# Fitting a minibinder to a ferritin surface

This site on ferritin from Desulfuromonadales poses a problem of mixed chemistry. Leucines and valines lie among charged side chains on a mostly helical surface, so a binder must cover nonpolar patches while leaving nearby charges with water or a partner. The candidate is a helical minibinder of 80 residues. All structures and outcomes here are computed predictions, not laboratory measurements.

Target sequence: MPLVLKSRSDMSREIQRALKKMIQVELDAMHYYRQATRHMKDKGAINHFNQLAQEEQEHAQSFYEIYVGDDLPSFTEMMRTQPEDSPLVQSIDGDLLARLDERQALQLAIRLEQEVEGLLRRLVLSTGDPAVKAVVEKNADSTLNHLQLIQQDYQRLYGDLSG

Starting binder: MTDEEIEKVDELASEAFPKEKEKVYKKAEKKIKKAIKKKGHITDAEVIEIRVDAYVFFLSFKIGSIIKKAIKKVEEENEQ

The predicted pose of the binder on its target:
Amino acid sequence: MPLVLKSRSDMSREIQRALKKMIQVELDAMHYYRQATRHMKDKGAINHFNQLAQEEQEHAQSFYEIYVGDDLPSFTEMMRTQPEDSPLVQSIDGDLLARLDERQALQLAIRLEQEVEGLLRRLVLSTGDPAVKAVVEKNADSTLNHLQLIQQDYQRLYGDLSG
Amino acid sequence: MTDEEIEKVDELASEAFPKEKEKVYKKAEKKIKKAIKKKGHITDAEVIEIRVDAYVFFLSFKIGSIIKKAIKKVEEENEQ
Repeated sequence: MPLVLKSRSDMSREIQRALKKMIQVELDAMHYYRQATRHMKDKGAINHFNQLAQEEQEHAQSFYEIYVGDDLPSFTEMMRTQPEDSPLVQSIDGDLLARLDERQALQLAIRLEQEVEGLLRRLVLSTGDPAVKAVVEKNADSTLNHLQLIQQDYQRLYGDLSG
Repeated sequence: MTDEEIEKVDELASEAFPKEKEKVYKKAEKKIKKAIKKKGHITDAEVIEIRVDAYVFFLSFKIGSIIKKAIKKVEEENEQ
């Protein structure tokens, strides 16, 4: 009976607020990957960052498509948000972005992907809505692939992370 | 920055990340406990929202701050 006692609109409301935040998290990651390539030299790593930026846009779009609230602009309009308006880019600030070299950009990417995957895995475990669960899980799996790709770039360029 | 300075920044950030992450998540757990004491219960949806907020806060504000502080510390040591 507990599963029936909770209103689907109440569970959907908290989940919808989480989806709204996840749209911004993925757009923040996209903005980071676009900005960070400016300080990189290895063509392979740059290509991967550009690929990941595109995939973060796709992640954000997938969350946007299952969001049912009416308080967001169109996804096209959200995509036109300037990178410097991103909370993640703001917390790094322009001086830090100008100082990040390639090694640091890869290290930050690894940290970001680890945290985003963790968040998505917890959201998968916490939602009962099968459609939301499927989208979140697909994005969590993609995020794990991002992490592995960037870790391989780091190892190739700078050696074993463990030493 | 030199390669040595970059390695020092990474070392400092690696030490700070788990500690700062634990602080943020402990605050979220305290919010959950406070809500239980105030209302006598908490729903799974409320727990999810509090934890999601903590994770988003860490992602958006603490990751950059940790790296910025590590860079400043290395720069201060090199001014000696």

Substitutions are always in the binder. Each design is built from and compared with the running best, initially the starting binder.

## 1. K21H, F58L and E75G

How do K21H, F58L and E75G affect recognition of the target?

Prediction: Recognition suffers badly, and the starting binder stays. Beforehand, binder Lys21 and Phe58 rest against target Glu115, the lysine forming a salt bridge, while binder Glu75 pairs with target Arg99. The variant cannot be placed reliably. Losing these charge pairs is a plausible cause, though no single substitution can be blamed.

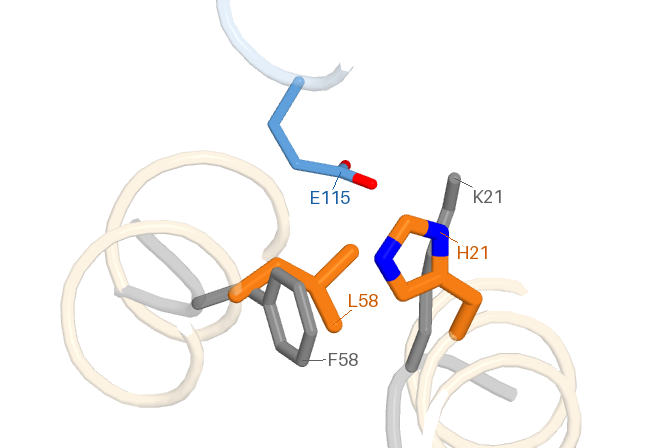
K21H and F58L overlaid on the earlier pose near target Glu115, with old side chains gray, new ones orange and target residues blue. In every panel, a dashed line is a polar contact in that particular model; the text goes by what most predictions agree on, which may be fewer bonds.

## 2. E49D and K68Y

What do E49D and K68Y mean for complex formation?

Prediction: It is strongly disfavoured, and both are dropped. Binder Glu49 originally pairs with target Arg17, and binder Lys68 pairs with target Asp93 while touching Leu96. No dependable pose emerges afterwards. Aspartate has less reach than glutamate and tyrosine has no positive charge, so either salt bridge may be at risk.

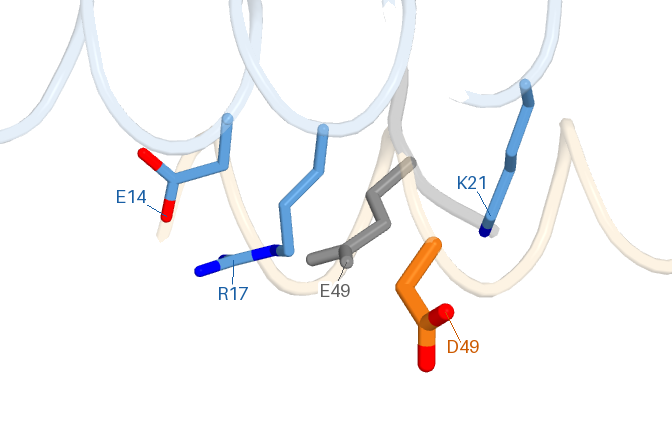
E49D overlaid on the earlier pose beside target Glu14, Arg17 and Lys21.

## 3. Y55M and F61L

What do Y55M and F61L do to affinity?

Prediction: They lower it sharply and are not kept. Binder Tyr55 lies against target Leu119 and Arg122, hydrogen bonding to the latter, while binder Phe61 grazes target Pro87 and Ser91. Removing both rings may cost packing surface, but the variant's placement is too uncertain to tell.

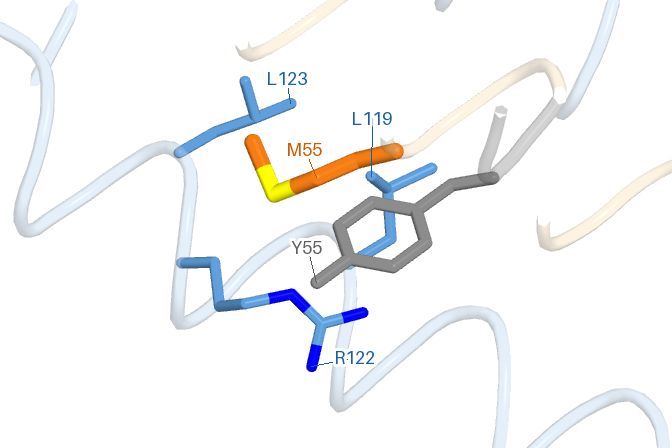
Y55M with target Leu119, Arg122 and Leu123.

## 4. G64Q

Does G64Q improve complementarity at the interface?

Prediction: No, binding worsens greatly, so glycine stays. Gly64, in the binder's second helix, only brushes target Ser91 and Leu96. With glutamine there, no convincing complex is found. Because this substitution comes alone, it suggests that the helix passes too close to the target to fit a long side chain.

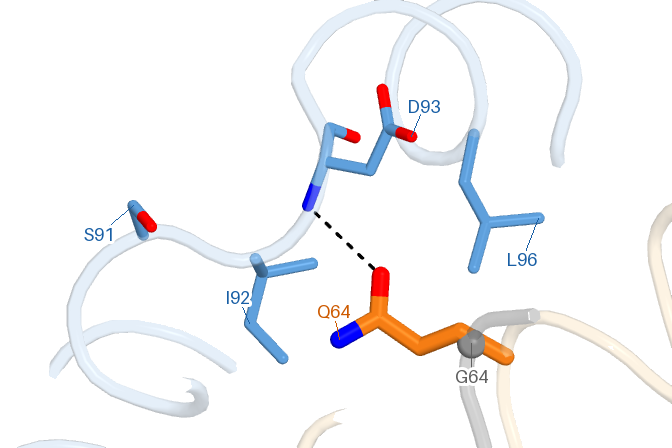
G64Q with target Ser91, Ile92, Asp93 and Leu96.

## 5. F17Y

Is F17Y an improvement over the running best?

Prediction: Yes, and it becomes the running best. Phe17, in the binder's first helix, leans on target Arg111. Tyr17 preserves that contact and also reaches target Glu115, forming a hydrogen bond. The likely advantage is a ring that still covers the arginine while its hydroxyl serves the neighbouring acid. Binder Ile63 also gains contact with target Arg111.

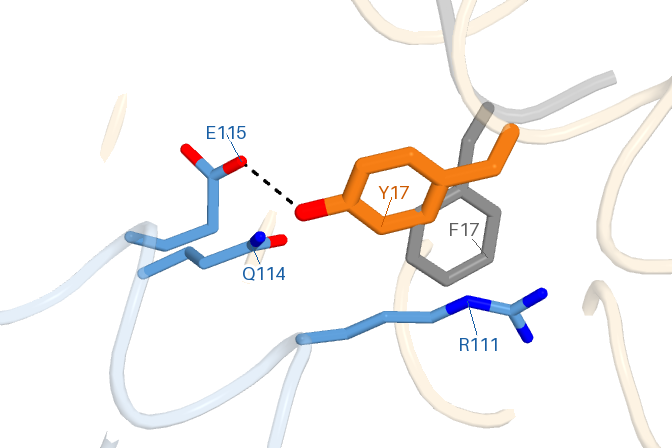
F17Y with target Arg111, Gln114 and Glu115.

## 6. D10E, Y17F and I67V

Do D10E, Y17F and I67V reduce the binder's hold?

Prediction: No, the hold is about the same, and design 5 stays. Binder Asp10's links to target Arg103, Gln107 and Tyr154 give way to Glu10 touching target Gln107 and pairing with Arg111. Binder Phe17 gives up the hydrogen bond to target Glu115, and binder Val67 only skims the target's Leu108, where isoleucine sat snugly. The new salt bridge may offset these losses.

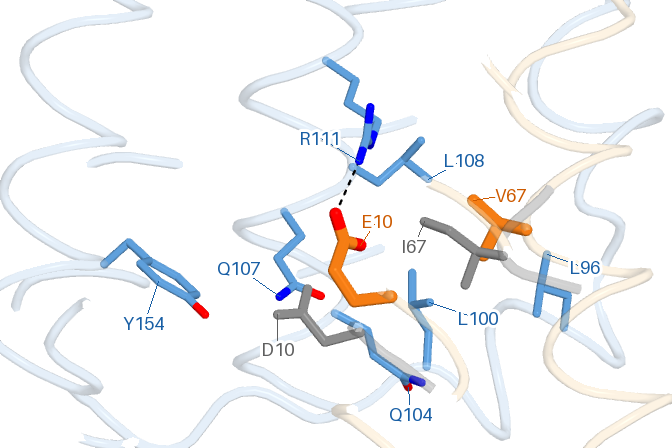
D10E and I67V with target Leu96, Leu100, Gln107, Leu108, Arg111 and Tyr154.

## 7. L59I and I67V

How does recognition respond to L59I and I67V?

Prediction: It improves greatly, giving a new running best. Binder Leu59 touches target Val25, Leu88 and Glu115, whereas Ile59 meets target Glu115, Val116 and Leu119. Binder Val67 keeps contact with target Leu108 and adds Ile92. Both positions stay nonpolar, so shape probably explains the gain. I67V also appears in the neutral design 6, but neither design isolates it.

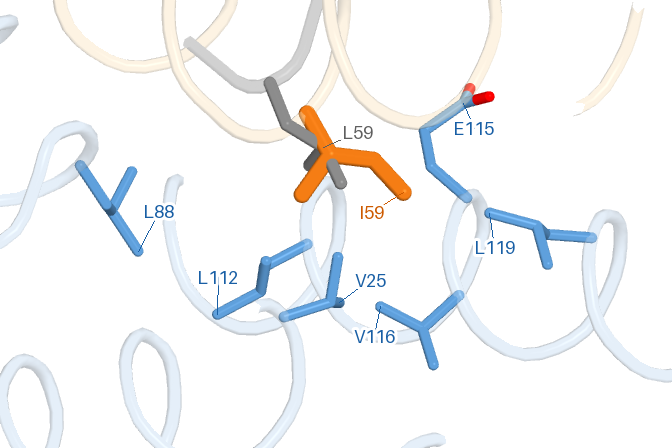
L59I among target Val25, Leu88, Leu112, Glu115, Val116 and Leu119.

## 8. A45F, E46S and V67A

How does complex formation fare with A45F, E46S and V67A?

Prediction: It is heavily disfavoured, so design 7 stays. Binder Phe45 touches target Glu14 as alanine did, and Ser46 grazes that residue where Glu46 had no lasting contact. Binder Ala67 loses target Ile92 and Leu108 and meets Leu96 instead. Alanine may underfill this nonpolar patch, although the bulky ring at position 45 could also contribute.

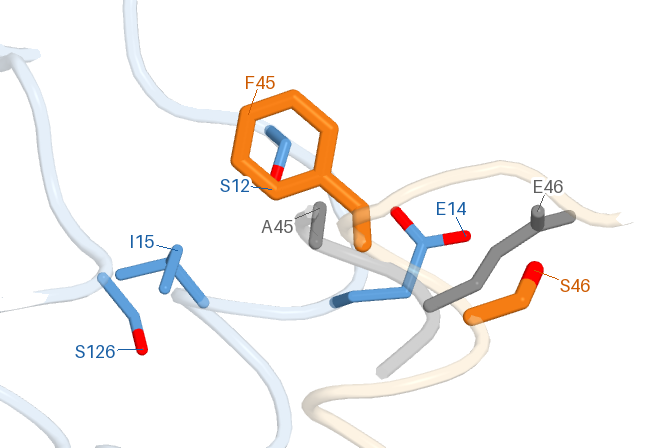
A45F and E46S with target Ser12, Glu14, Ile15 and Ser126.

## 9. D10F and E75P

What happens to affinity with D10F and E75P?

Prediction: It falls steeply, and neither is kept. Binder Phe10 trades aspartate's salt bridge with target Arg103 for contact with Leu100 and Gln104. Binder Pro75 loses the pairing with target Arg99. Proline also lacks the backbone NH that helices use for hydrogen bonding, so distortion may compound the lost charges.

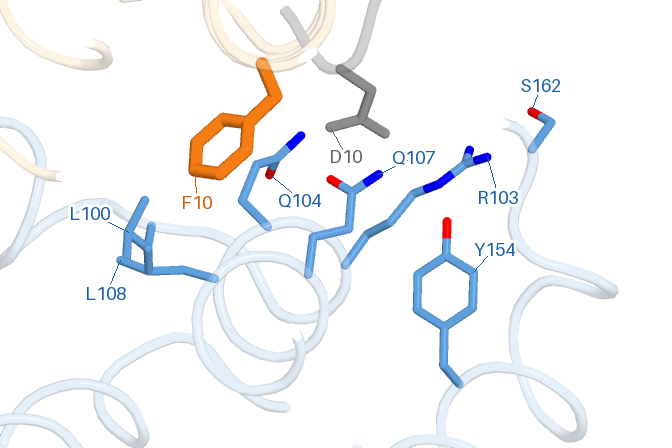
D10F with target Leu100, Arg103, Gln104 and Gln107.

## 10. V56L and I71L

Do V56L and I71L make the surfaces more complementary?

Prediction: No, binding is essentially unchanged, and design 7 stays. Binder Leu56 meets target Lys21 and Leu119 where valine met Val25. Binder position 71 stays in light contact near target Leu96 and Gln104. These conservative substitutions seem to exchange contacts of similar worth.

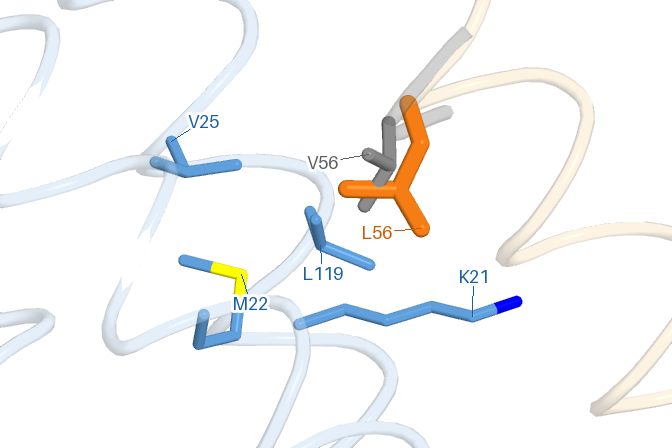
V56L with target Lys21, Met22, Val25 and Leu119.

## 11. D10E and S65P

Do D10E and S65P improve on the running best?

Prediction: No, they are a step backward and are dropped. Binder position 10 switches its salt bridge from target Arg103 to Arg111. Binder Pro65 touches target Ser91 but loses serine's backbone hydrogen bond to it. Since D10E is tolerated in design 6, proline within the helix is the likelier cause, though it is not tested alone.

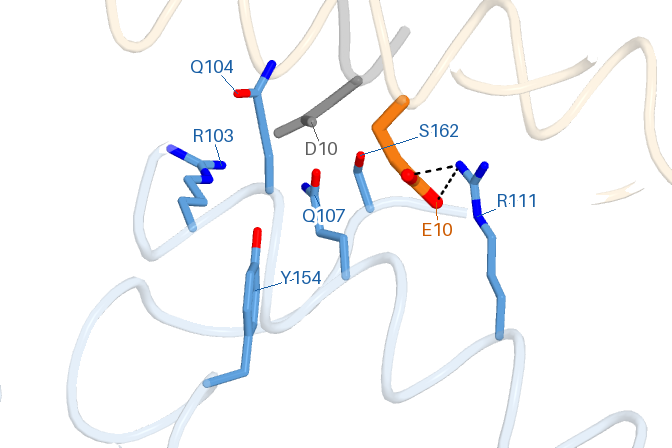
D10E with target Arg103, Gln107 and Arg111.

## 12. E46Y, E49D and I59H

Do E46Y, E49D and I59H loosen the binder's hold?

Prediction: Yes, severely, so design 7 stays. Beforehand, binder Glu46 has no stable partner, Glu49 pairs with target Arg17, and binder Ile59 nestles against target Glu115, Val116 and Leu119. The variant has no trustworthy pose. Polar histidine may suit that largely nonpolar patch poorly, but E49D, shared with design 2, is also suspect.

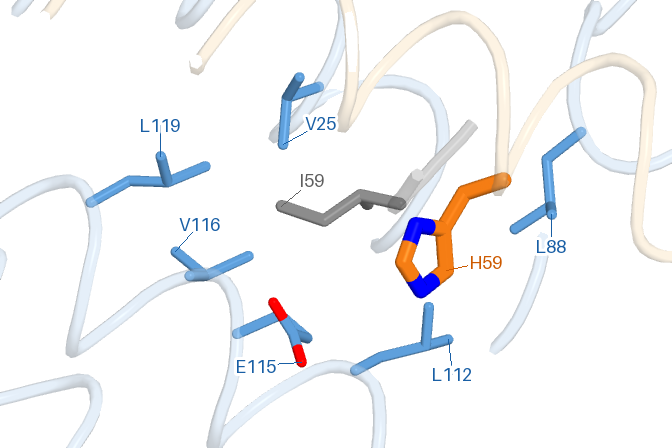
I59H among target Val25, Leu88, Leu112, Glu115, Val116 and Leu119.

## 13. E46Q, F58Y and S60Q

What is the effect of E46Q, F58Y and S60Q on recognition?

Prediction: Recognition improves, and this becomes the running best. Binder Ser60 makes a backbone hydrogen bond to target Leu88. Gln60 instead lies against target Val25 and Pro87, hydrogen bonds to Asp28 and makes a backbone hydrogen bond to Ser91. Binder Gln46 now touches target Glu14, perhaps because it no longer carries a like charge, and binder Tyr58 retains contact with target Glu115. Neutral amides plausibly suit these acidic neighbourhoods, but credit cannot be divided. The gain comes even though binder Tyr17 loses its link to target Glu115.

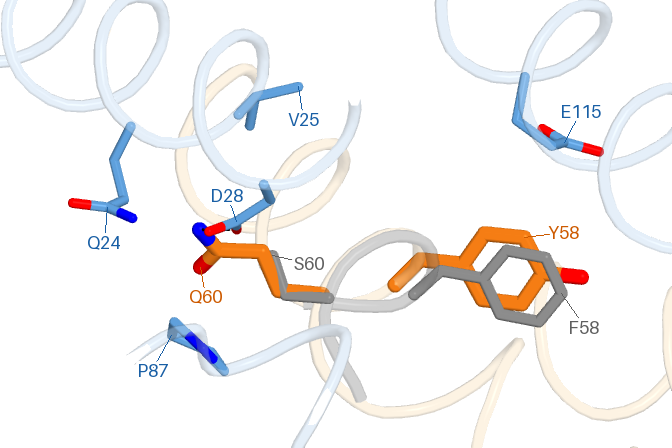
S60Q and F58Y with target Gln24, Val25, Asp28, Pro87 and Glu115.

## 14. D10A, S14Q and Y55V

What is expected of complex formation with D10A, S14Q and Y55V?

Prediction: It is essentially unaffected, and design 13 stays. Binder Ala10 replaces aspartate's packing against target Gln107 with a backbone hydrogen bond and touches Arg103. Binder Gln14, unlike the unengaged serine, hydrogen bonds to target Gln107 and the backbone of Ser162. Binder Val55 keeps target Leu119 but loses Arg122. The gains and losses may cancel.

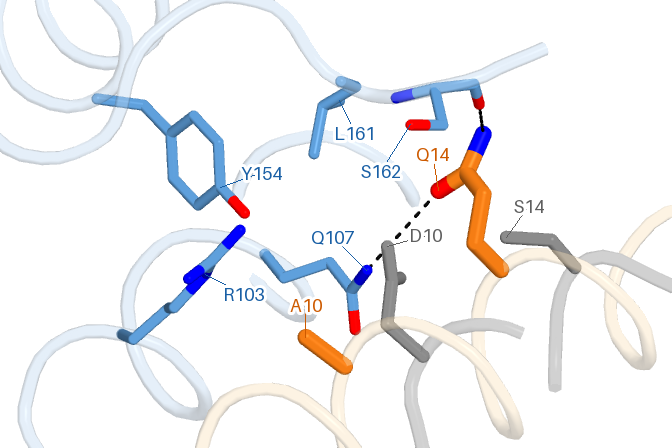
D10A and S14Q with target Arg103, Gln107, Tyr154, Leu161 and Ser162.

## 15. K72D

What does K72D do to affinity?

Prediction: Nothing meaningful, and it is not kept. Binder Lys72 has no persistent target contact, whereas Asp72 forms a salt bridge with target Arg99. Contacts fade elsewhere, including binder Val67 with target Ile92. Those losses, or competition from water, may cancel the new pair's value.

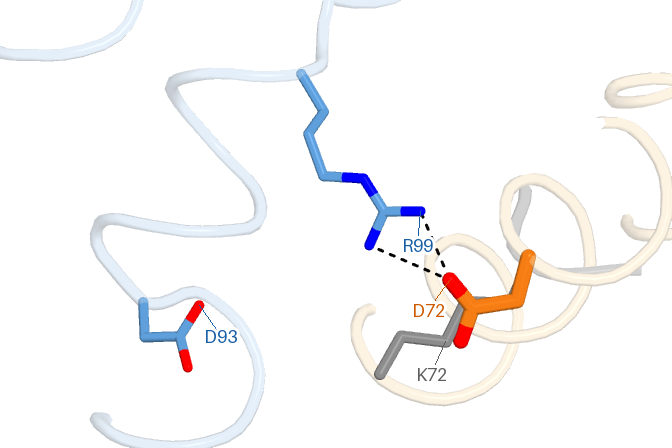
K72D with target Asp93 and Arg99.

## What does this target want from a binder?

The overall best is design 13, which carries F17Y, E46Q, F58Y, L59I, S60Q and I67V. It is predicted to bind far better than the starting binder, with a confidently modelled interface.

Final binder: MTDEEIEKVDELASEAYPKEKEKVYKKAEKKIKKAIKKKGHITDAQVIEIRVDAYVFYIQFKIGSIVKKAIKKVEEENEQ

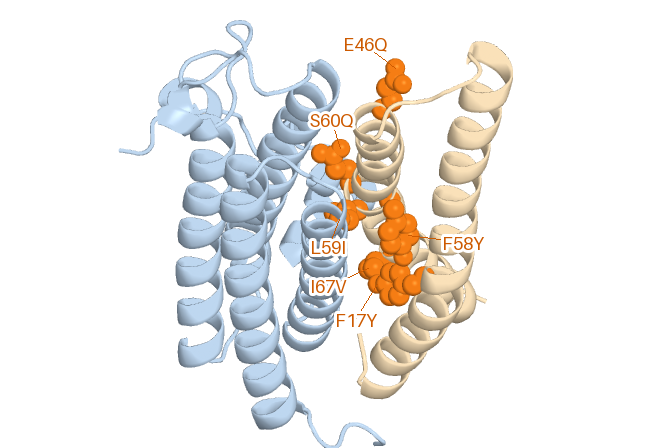
The final complex, with the target pale blue, the binder pale orange and side chains that differ from the start as orange spheres.

The predictions favour an interface carried mainly by the binder's second helix. Branched nonpolar side chains suit positions 59 and 67, facing target Val116 and Ile92. Neutral amides suit 46 and 60, near target Glu14 and Asp28, and tyrosines suit 17 and 58, beside target Arg111 and Glu115. Around these, binder Asp3, Lys21, Glu49, Asp53 and Glu75 pair with target Arg103, Glu115, Arg17, Lys21 and Arg99, respectively.

The clearest predicted warning is against glutamine in place of binder Gly64. Combined substitutions also argue, less directly, against helix prolines, histidine at 59, alanine at 67, shortening Glu49 and removing Glu75. An extra salt bridge alone does not guarantee better predicted binding.